User: The target is a DUF4232 domain-containing protein: MTADLQVSVTPDQGSAGHIGYLIGFTNTGQQSCSMFGYPGVSVVGGGNGTQIGQAADRHDWAHARVVVAPGATVTAGLLAVNIGDNGGPLADLCKVVDADGYRIYPPGNTAAAYVPQRNMKACSSDTHWLQVYPVTSRPLGH

The starting minibinder is: SLLEKFKKFDENEKFQVLMVLKRSDPELFKKALSTIPGFTESDHDAKVEALEEKIMFSRFYKKN

Backbone model:
């Protein structure tokens, strides 16, 4: 399952001191697969896959099973509070450290994909600064 | 001390802190919220919804 998926994380938009990302799942296999619910999203660092800080919390929105045909991509949203280089207004709540990238479990999968990110900062504290949204195949109303 | 700094933050900075506190420290969330006259948790939830519409919702999700 995870071996037949290409996983990406792309910045989308920022607003009001937050940054939105799109997590993409592309089916590189020869058969359709289905996904239901939320990816698991963690930040890793230390050059060795060590988890930094809290995994993303699930935002409680309606979601349905999506079918991913060969070559198709489906997405899940990831919302981060903008912690900058040193935490900004969060400096007392968040010890900012360098990170290596994301560890992402596709929905319903126990095997993770690693998505490297250059110049990544992360909150190493027990502060919940990340939210993840359900997978979806449809953009709304555009 | 965090609450004293919080009182001095602008609207966006307060929103960032409240977003984090609601999930990380609900007791401190309530205290911080109370320092903003006339601003309720329902008002905060509305700001979260507006953010989601700008960043995520209008492109990727149907609202229930």
């Amino acid at each position: 399952m995870t071996a037949d998926l290409q996983v990406s994380v792309t910045p989308d938009q920022g607003s009001a001191g937050h940054i939105g990302y799109l997590i993409g799942f592309t089916n590189t296999g020869q058969q359709s697969c289905s996904m239901f619910g939320y990816p698991g999203v963690s930040v890793v660092g230390g050059g060795n896959g060590t988890q930094i800080g809290q995994a993303a919390d699930r935002h409680d929105w309606a979601h349905a099973r999506v079918v991913v045909a060969p070559g198709a991509t489906v997405t899940a949203g990831l919302l981060a509070v903008n912690i900058g280089d040193n935490g900004g207004p969060l400096a007392d709540l968040c010890k900012v450290v360098d990170a290596d990238g994301y560890r992402i479990y596709p929905p319903g999968n126990t095997a993770a994909a690693y998505v490297p990110q250059r110049n990544m900062k992360a909150c190493s504290s027990d502060t919940h600064w990340l939210q993840v949204y359900p997978v979806t195949s449809r953009p709304l109303g555009h | 001390s965090l609450l004293e700094k919080f009182k001095k933050f602008d609207e966006n900075e307060k929103f960032q802190v409240l977003m984090v506190l609601k999930r990380s420290d609900p007791e401190l969330f309530k205290k911080a919220l109370s320092t903003i006259p006339g601003f309720t948790e329902s008002d905060h939830d509305a700001k979260v919804e507006a953010l989601e519409e700008k960043i995520m919702f209008s492109r990727f999700y149907k609202k229930n």

Every structure and binding outcome here comes from computation rather than experiment.

Consider V20H+S58F+F60Q+Y61F in the binder. Does it raise, lower or preserve binding?

Expert: It sharply lowers predicted binding. V20, in helix 2, normally sits among target V81, L90, T127 and W129, while loop residues F60 and Y61 touch target L22 and W61. Polar histidine may suit V20's largely hydrophobic site poorly, but the mutant cannot be placed reliably, so the cause is uncertain.

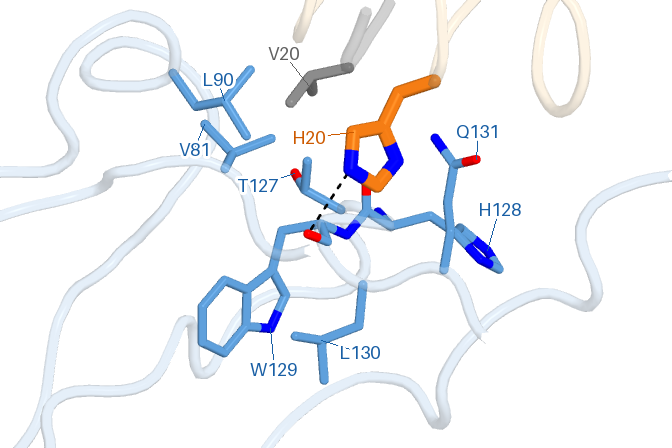
V20H near target V81, L90, T127 and W129, with the old side chain gray, the new one orange and target residues blue. These views use one predicted model apiece and draw its polar contacts as dashes; the discussion ignores those that don't recur across predictions.

User: True or false: K5E+E13F+S24Q+K54I would favor binding over the starting design.

Expert: False; predicted binding is much weaker, and no dependable pose emerges. K5E reverses the charge that pairs with target D92, plausibly causing repulsion, while S24Q replaces a small residue hydrogen-bonded to target H128's backbone.

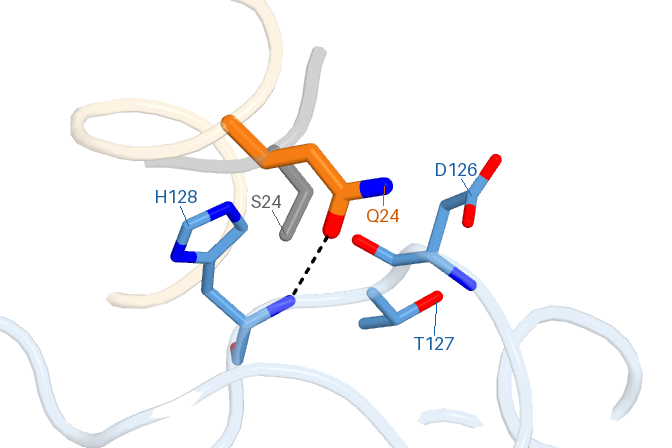
S24Q beside target D126, T127 and H128.

User: Does L21F strengthen the binder's hold?

Expert: No, modelled binding gets weaker. Both side chains reach target L93 from helix 2, but binder V20 loses target V81 and binder F57 loses target L140. The bulkier ring may disturb the fit.

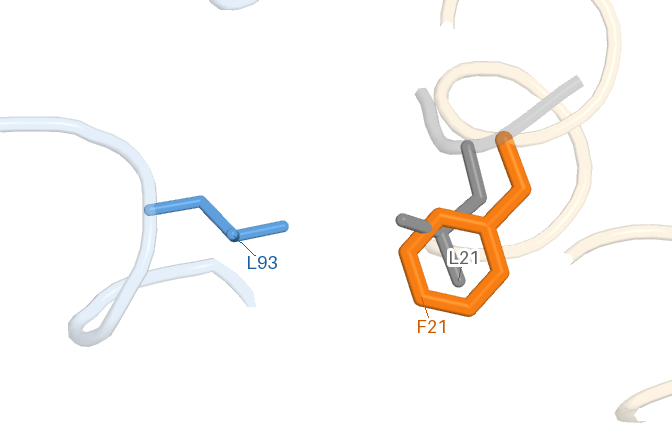
L21F beside target L93.

User: Is the L2Y+S24I+F57L+R59Q mutant a better binder?

Expert: No, it is predicted to be poorer. Y2 gains a hydrogen bond to target P89's backbone, but I24 lacks the hydroxyl that bonds to target H128. In the binder's loop, L57 gives up target W61 and L140, and neutral Q59 loses the salt bridge to target D12.

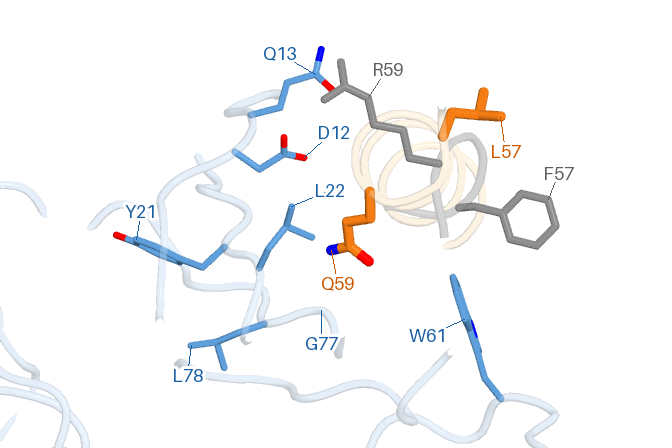
R59Q+F57L with target D12, Q13, W61 and G77.

User: How does K54R+I55L look for binding?

Expert: Promising: predicted binding improves, making this the current lead. In helix 4, K54 only rests against target S15, whereas R54 hydrogen-bonds to it and makes a backbone hydrogen bond with target Q13. L55 keeps target G20 and trades G14, S15 and H18 for Q13. The added bonds may secure this target strand, though neither substitution is tested alone.

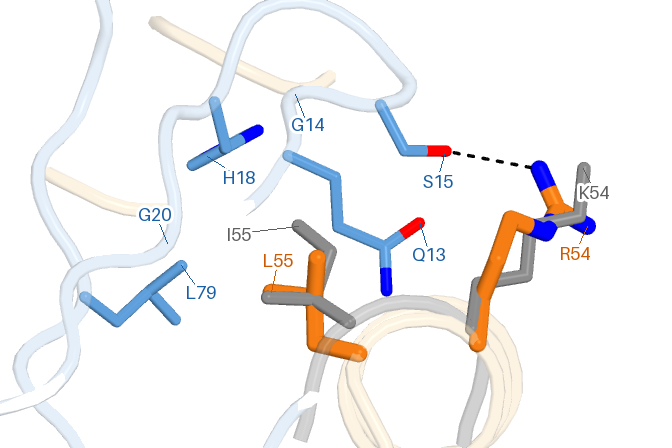
K54R+I55L along target Q13, G14, S15, H18 and G20.

User: Consider L55I+F57L+S58F+R59K. Does binding rise, fall or hold?

Expert: It is predicted to fall. In the current lead, F57 contacts target G20, W61, G77, L78, L79, Y133 and L140; L57 reaches only target R138. Losing the ring's broad packing is a plausible cause, although I55 also loses target G20.

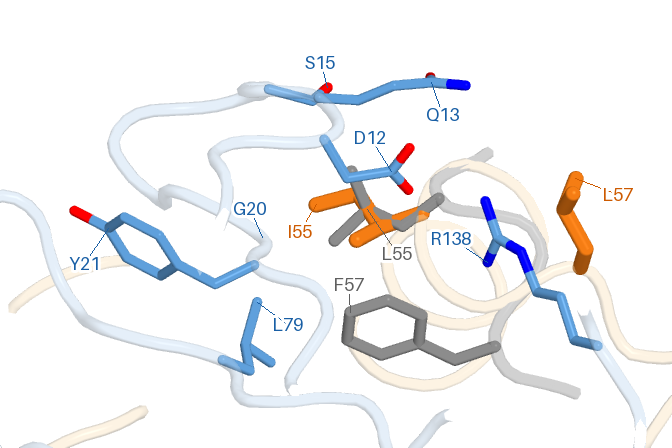
F57L+L55I near target Q13, G20, L79 and R138.

User: True or false: K5V+E52V+R54L+R59K would favor binding over the current lead.

Expert: False; it strongly disfavors computed binding, and its pose is unreliable. Hydrocarbon side chains cannot reproduce K5's salt bridge to target D92, E52's hydrogen bonds to target H59 and Y133, or R54's to target S15. Any of these could matter.

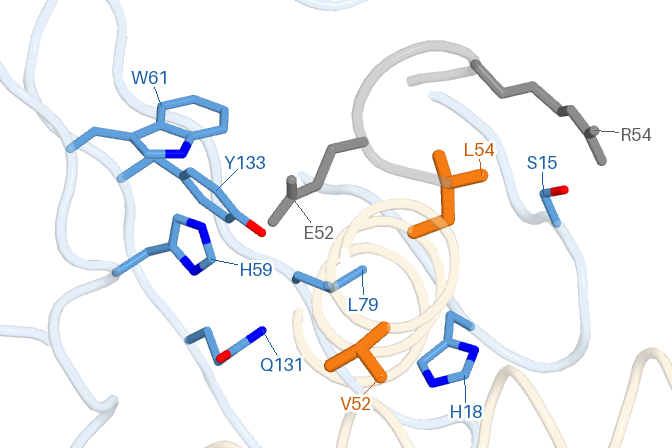
E52V+R54L laid onto the earlier design's pose, near target S15, H59, W61 and Y133.

User: Does F15Y+E52D strengthen binding?

Expert: No, it is expected to get far weaker. Y15, in helix 2, keeps target A16 but loses H18. The shorter D52, in helix 4, still hydrogen-bonds to target H59 and Y133 but leaves W61. Binder Q16 and M19 also lose target V81, so thinner packing may be responsible.

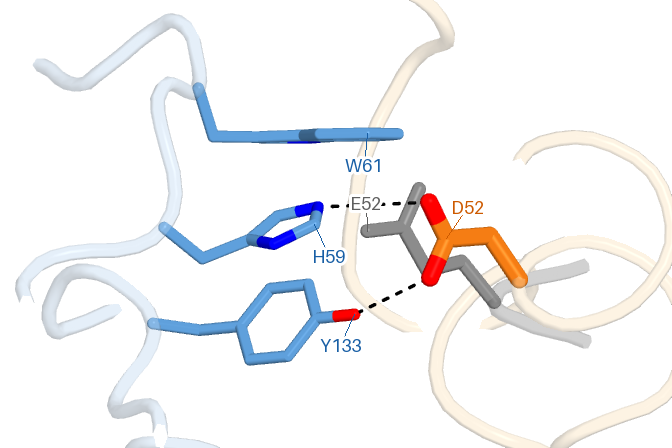
E52D beside target H59, W61 and Y133.

User: Is the E13Q+Q16E+R54F+R59N mutant a better binder than the current lead?

Expert: No, it is a much poorer one in the prediction. Q16, in helix 2, hydrogen-bonds to the backbone of target G17 and N82; E16 loses both bonds, perhaps because a carboxylate has no hydrogen to donate. F54 also forfeits the bonds to target Q13 and S15.

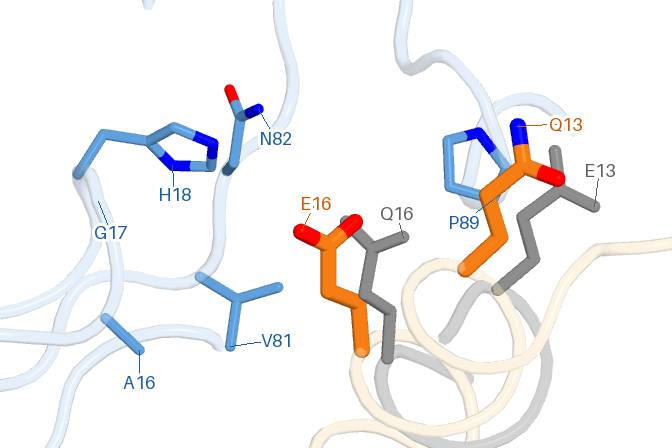
Q16E+E13Q near target G17, V81, N82 and P89.

User: How does L2V+F9I+R23H+M56S look?

Expert: Poor; modelled binding deteriorates greatly. V2 and I9 retain target L93 and P89, but H23, shorter than arginine and mostly neutral, loses helix 2's salt bridge to target D57 and hydrogen bond to target Q131. New backbone hydrogen bonds between S56 and target D12 and R138 apparently cannot compensate.

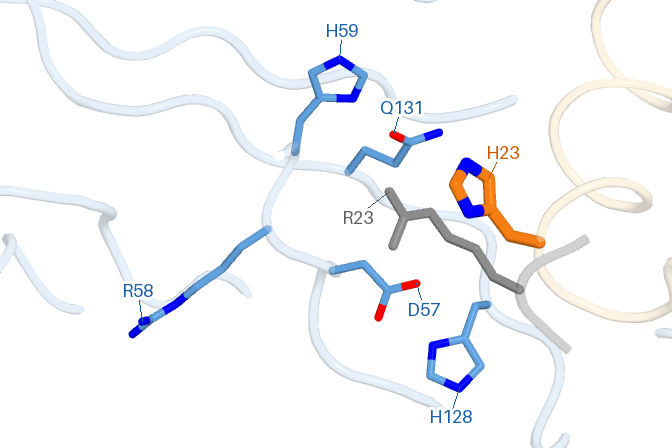
R23H near target D57, H128 and Q131.

User: Consider M56R. Does it raise, lower or preserve binding?

Expert: It lowers predicted binding. This loop residue moves from target G141 and H142 to Q13, and binder M19 loses target V81. Arginine forms no salt bridge, so its charge may bring a cost without a return.

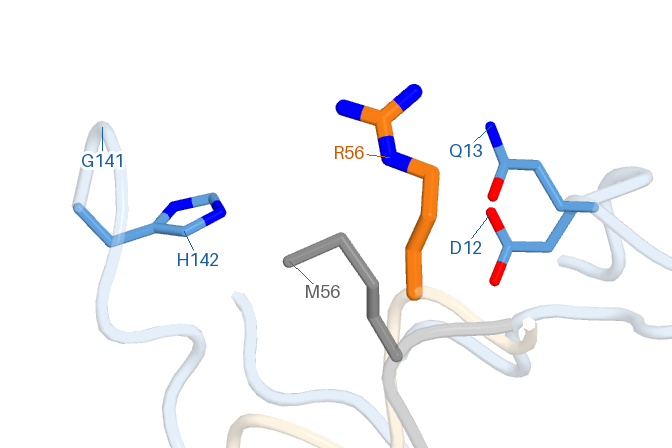
M56R with target D12, Q13, G141 and H142.

User: True or false: L51E+R54L would favor binding.

Expert: False; computed binding drops steeply. L51, in helix 4, lies against target S15, H18 and L79. E51 gains hydrogen bonds to target S15, G17 and H18 but loses L79, while L54 drops the bonds to target Q13 and S15. The binder shifts, and burying a charge may cost more than the new bonds repay.

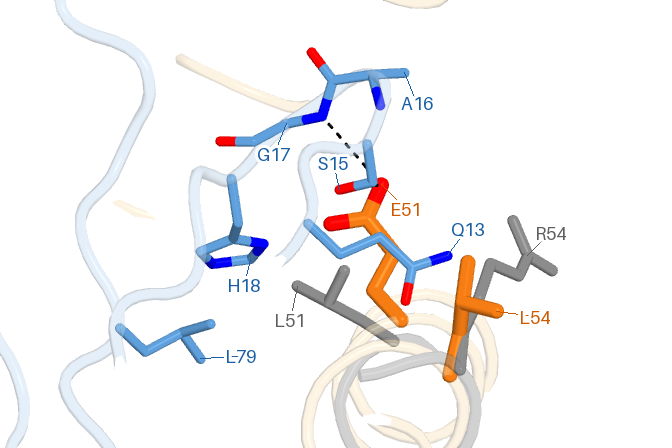
L51E+R54L near target Q13, S15, G17, H18 and L79.

User: Does R54Y+R59W tighten the binder's grip?

Expert: No, the predicted grip is far weaker. Unlike R59, W59 packs widely, including on target Q13, H18 and L79. However, the pose moves, Y54 has no lasting contact, and binder R23 stops packing against target D57. Accommodating tryptophan may come at the expense of established contacts.

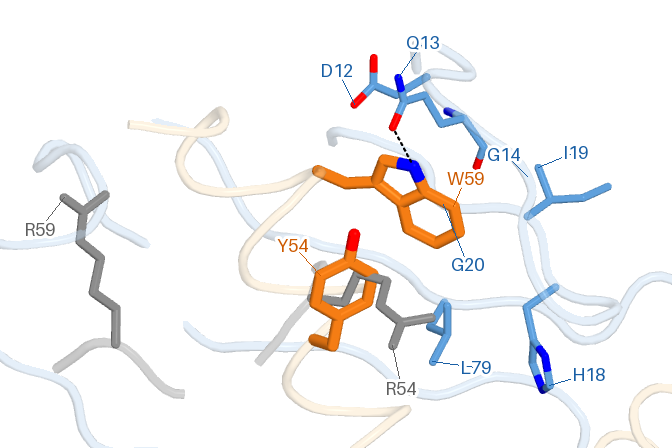
R59W+R54Y near target Q13, H18, G20 and L79, with the old binder laid onto the new pose.

User: Is the E52S mutant a better binder than the current lead?

Expert: Yes, it is predicted to be better, and it becomes the current lead, retaining K54R+I55L. Serine gives up target H59 but keeps the hydrogen bond to Y133 and, unlike aspartate, the packing against W61 and Y133. Binder E49 now hydrogen-bonds to target H59 and W61, suggesting that a small, neutral residue lets this neighboring glutamate approach.

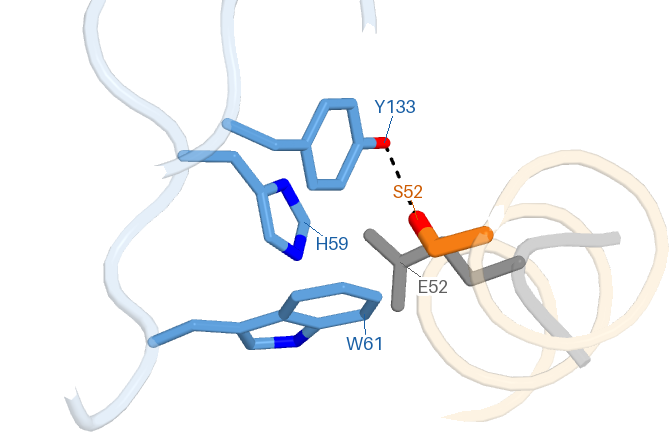
E52S beside target H59, W61 and Y133.

User: How does E13Q+M56N look for binding?

Expert: Unremarkable, with predicted binding about unchanged, so the current lead stays. Binder Q13 touches target P89 as E13 does. N56 surrenders methionine's contacts, now target W61, G77 and Y133, but binder F57 gains target G20, L22 and G77, possibly offsetting the loss.

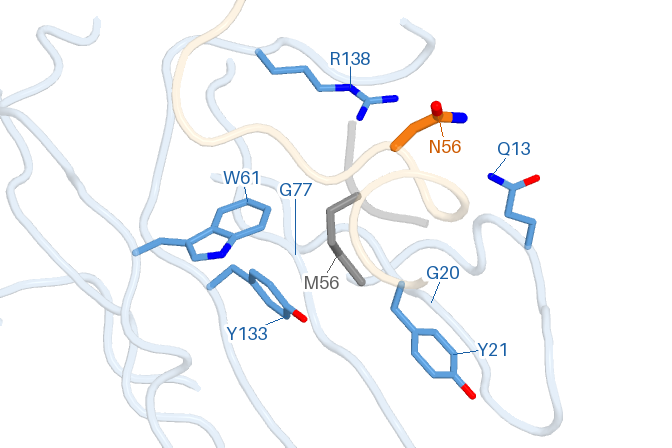
M56N near target Q13, W61, G77 and Y133.

User: Consider R59K. Does binding rise, fall or hold?

Expert: It roughly holds in the prediction, and the substitution is not kept. R59 only grazes target Q13 and H142, and K59 has no consistent partner, so there seems little to lose.

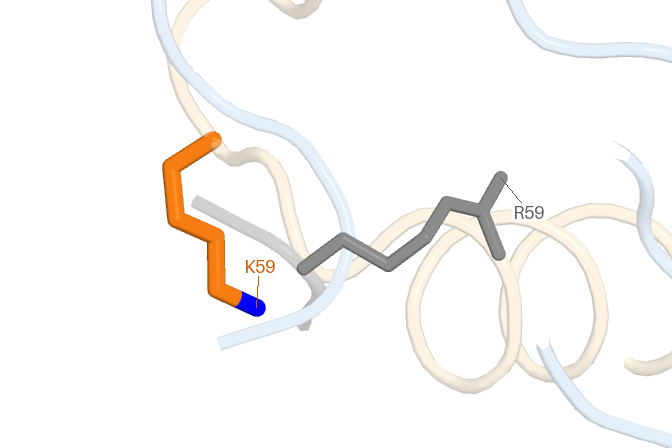
R59K with the old binder laid onto the new pose and no target residue close enough to draw.

User: True or false: E13Q+Q16M+M56N+S58D would favor binding over the current lead.

Expert: True; predicted binding improves, and all four substitutions are kept. M16 loses glutamine's hydrogen bonds but adds target P89 to its packing on G17 and V81. Where S58 has no stable partner, D58 hydrogen-bonds to target T136 and rests against R138. N56 makes a backbone hydrogen bond with target R138, the pose shifts, and F57 gains target G20, G77 and L78. Since E13Q+M56N alone changes little, the gain probably involves Q16M, S58D or both.

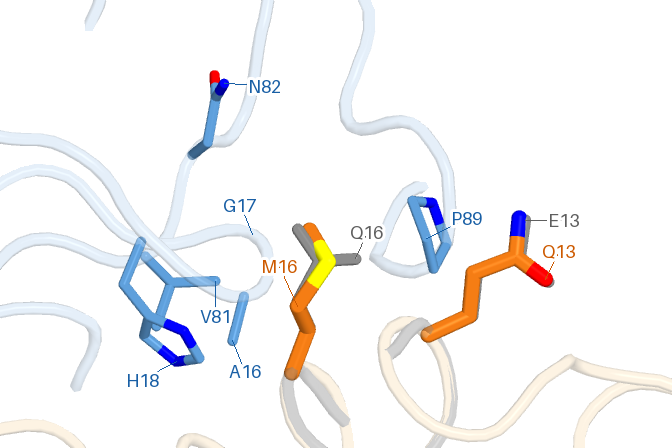
Q16M+E13Q near target G17, V81, N82 and P89.

User: Which design is best overall?

Expert: The one carrying E13Q+Q16M+E52S+K54R+I55L+M56N+S58D, predicted to bind far better than the start, with a confidently modelled interface: SLLEKFKKFDENQKFMVLMVLKRSDPELFKKALSTIPGFTESDHDAKVEALSERLNFDRFYKKN

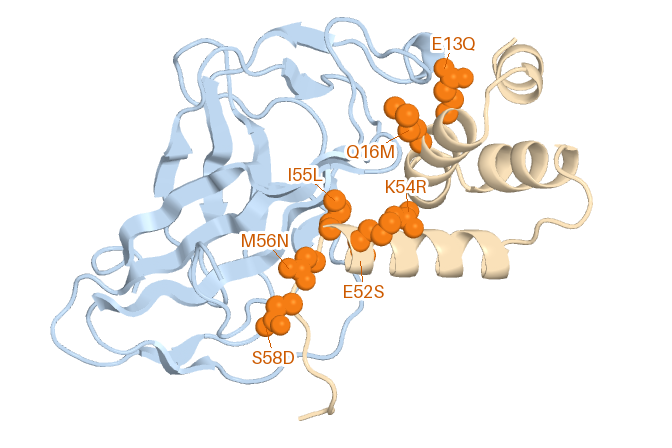
The final complex, with the target pale blue, the binder pale orange and side chains that differ from the start as orange spheres.

User: What does this target want from a binder?

Expert: The predictions favor a nonpolar face on helix 2, with F15, M16, V17, M19, V20 and L21 covering target H18, V81, P89, L90 and L93. Around it, binder K5 pairs with target D92, R23 lies against target D57, and S24 bonds to target H128's backbone.

On helix 4, they favor leucines at 51 and 55, arginine at 54 bonding to target S15, and a small hydroxyl side chain at 52 facing target Y133, with binder E49 reaching target H59 and W61. In the loop, they favor aromatic F57 against target W61, L78 and L79, and polar D58 by target T136.

They disfavor phenylalanine at 21 and arginine at 56, each tested alone. Less certainly, because other substitutions come along, they argue against acidic residues at 16 or 51, histidine at 20 or 23, hydrophobic residues at 54, and removing the ring at 57.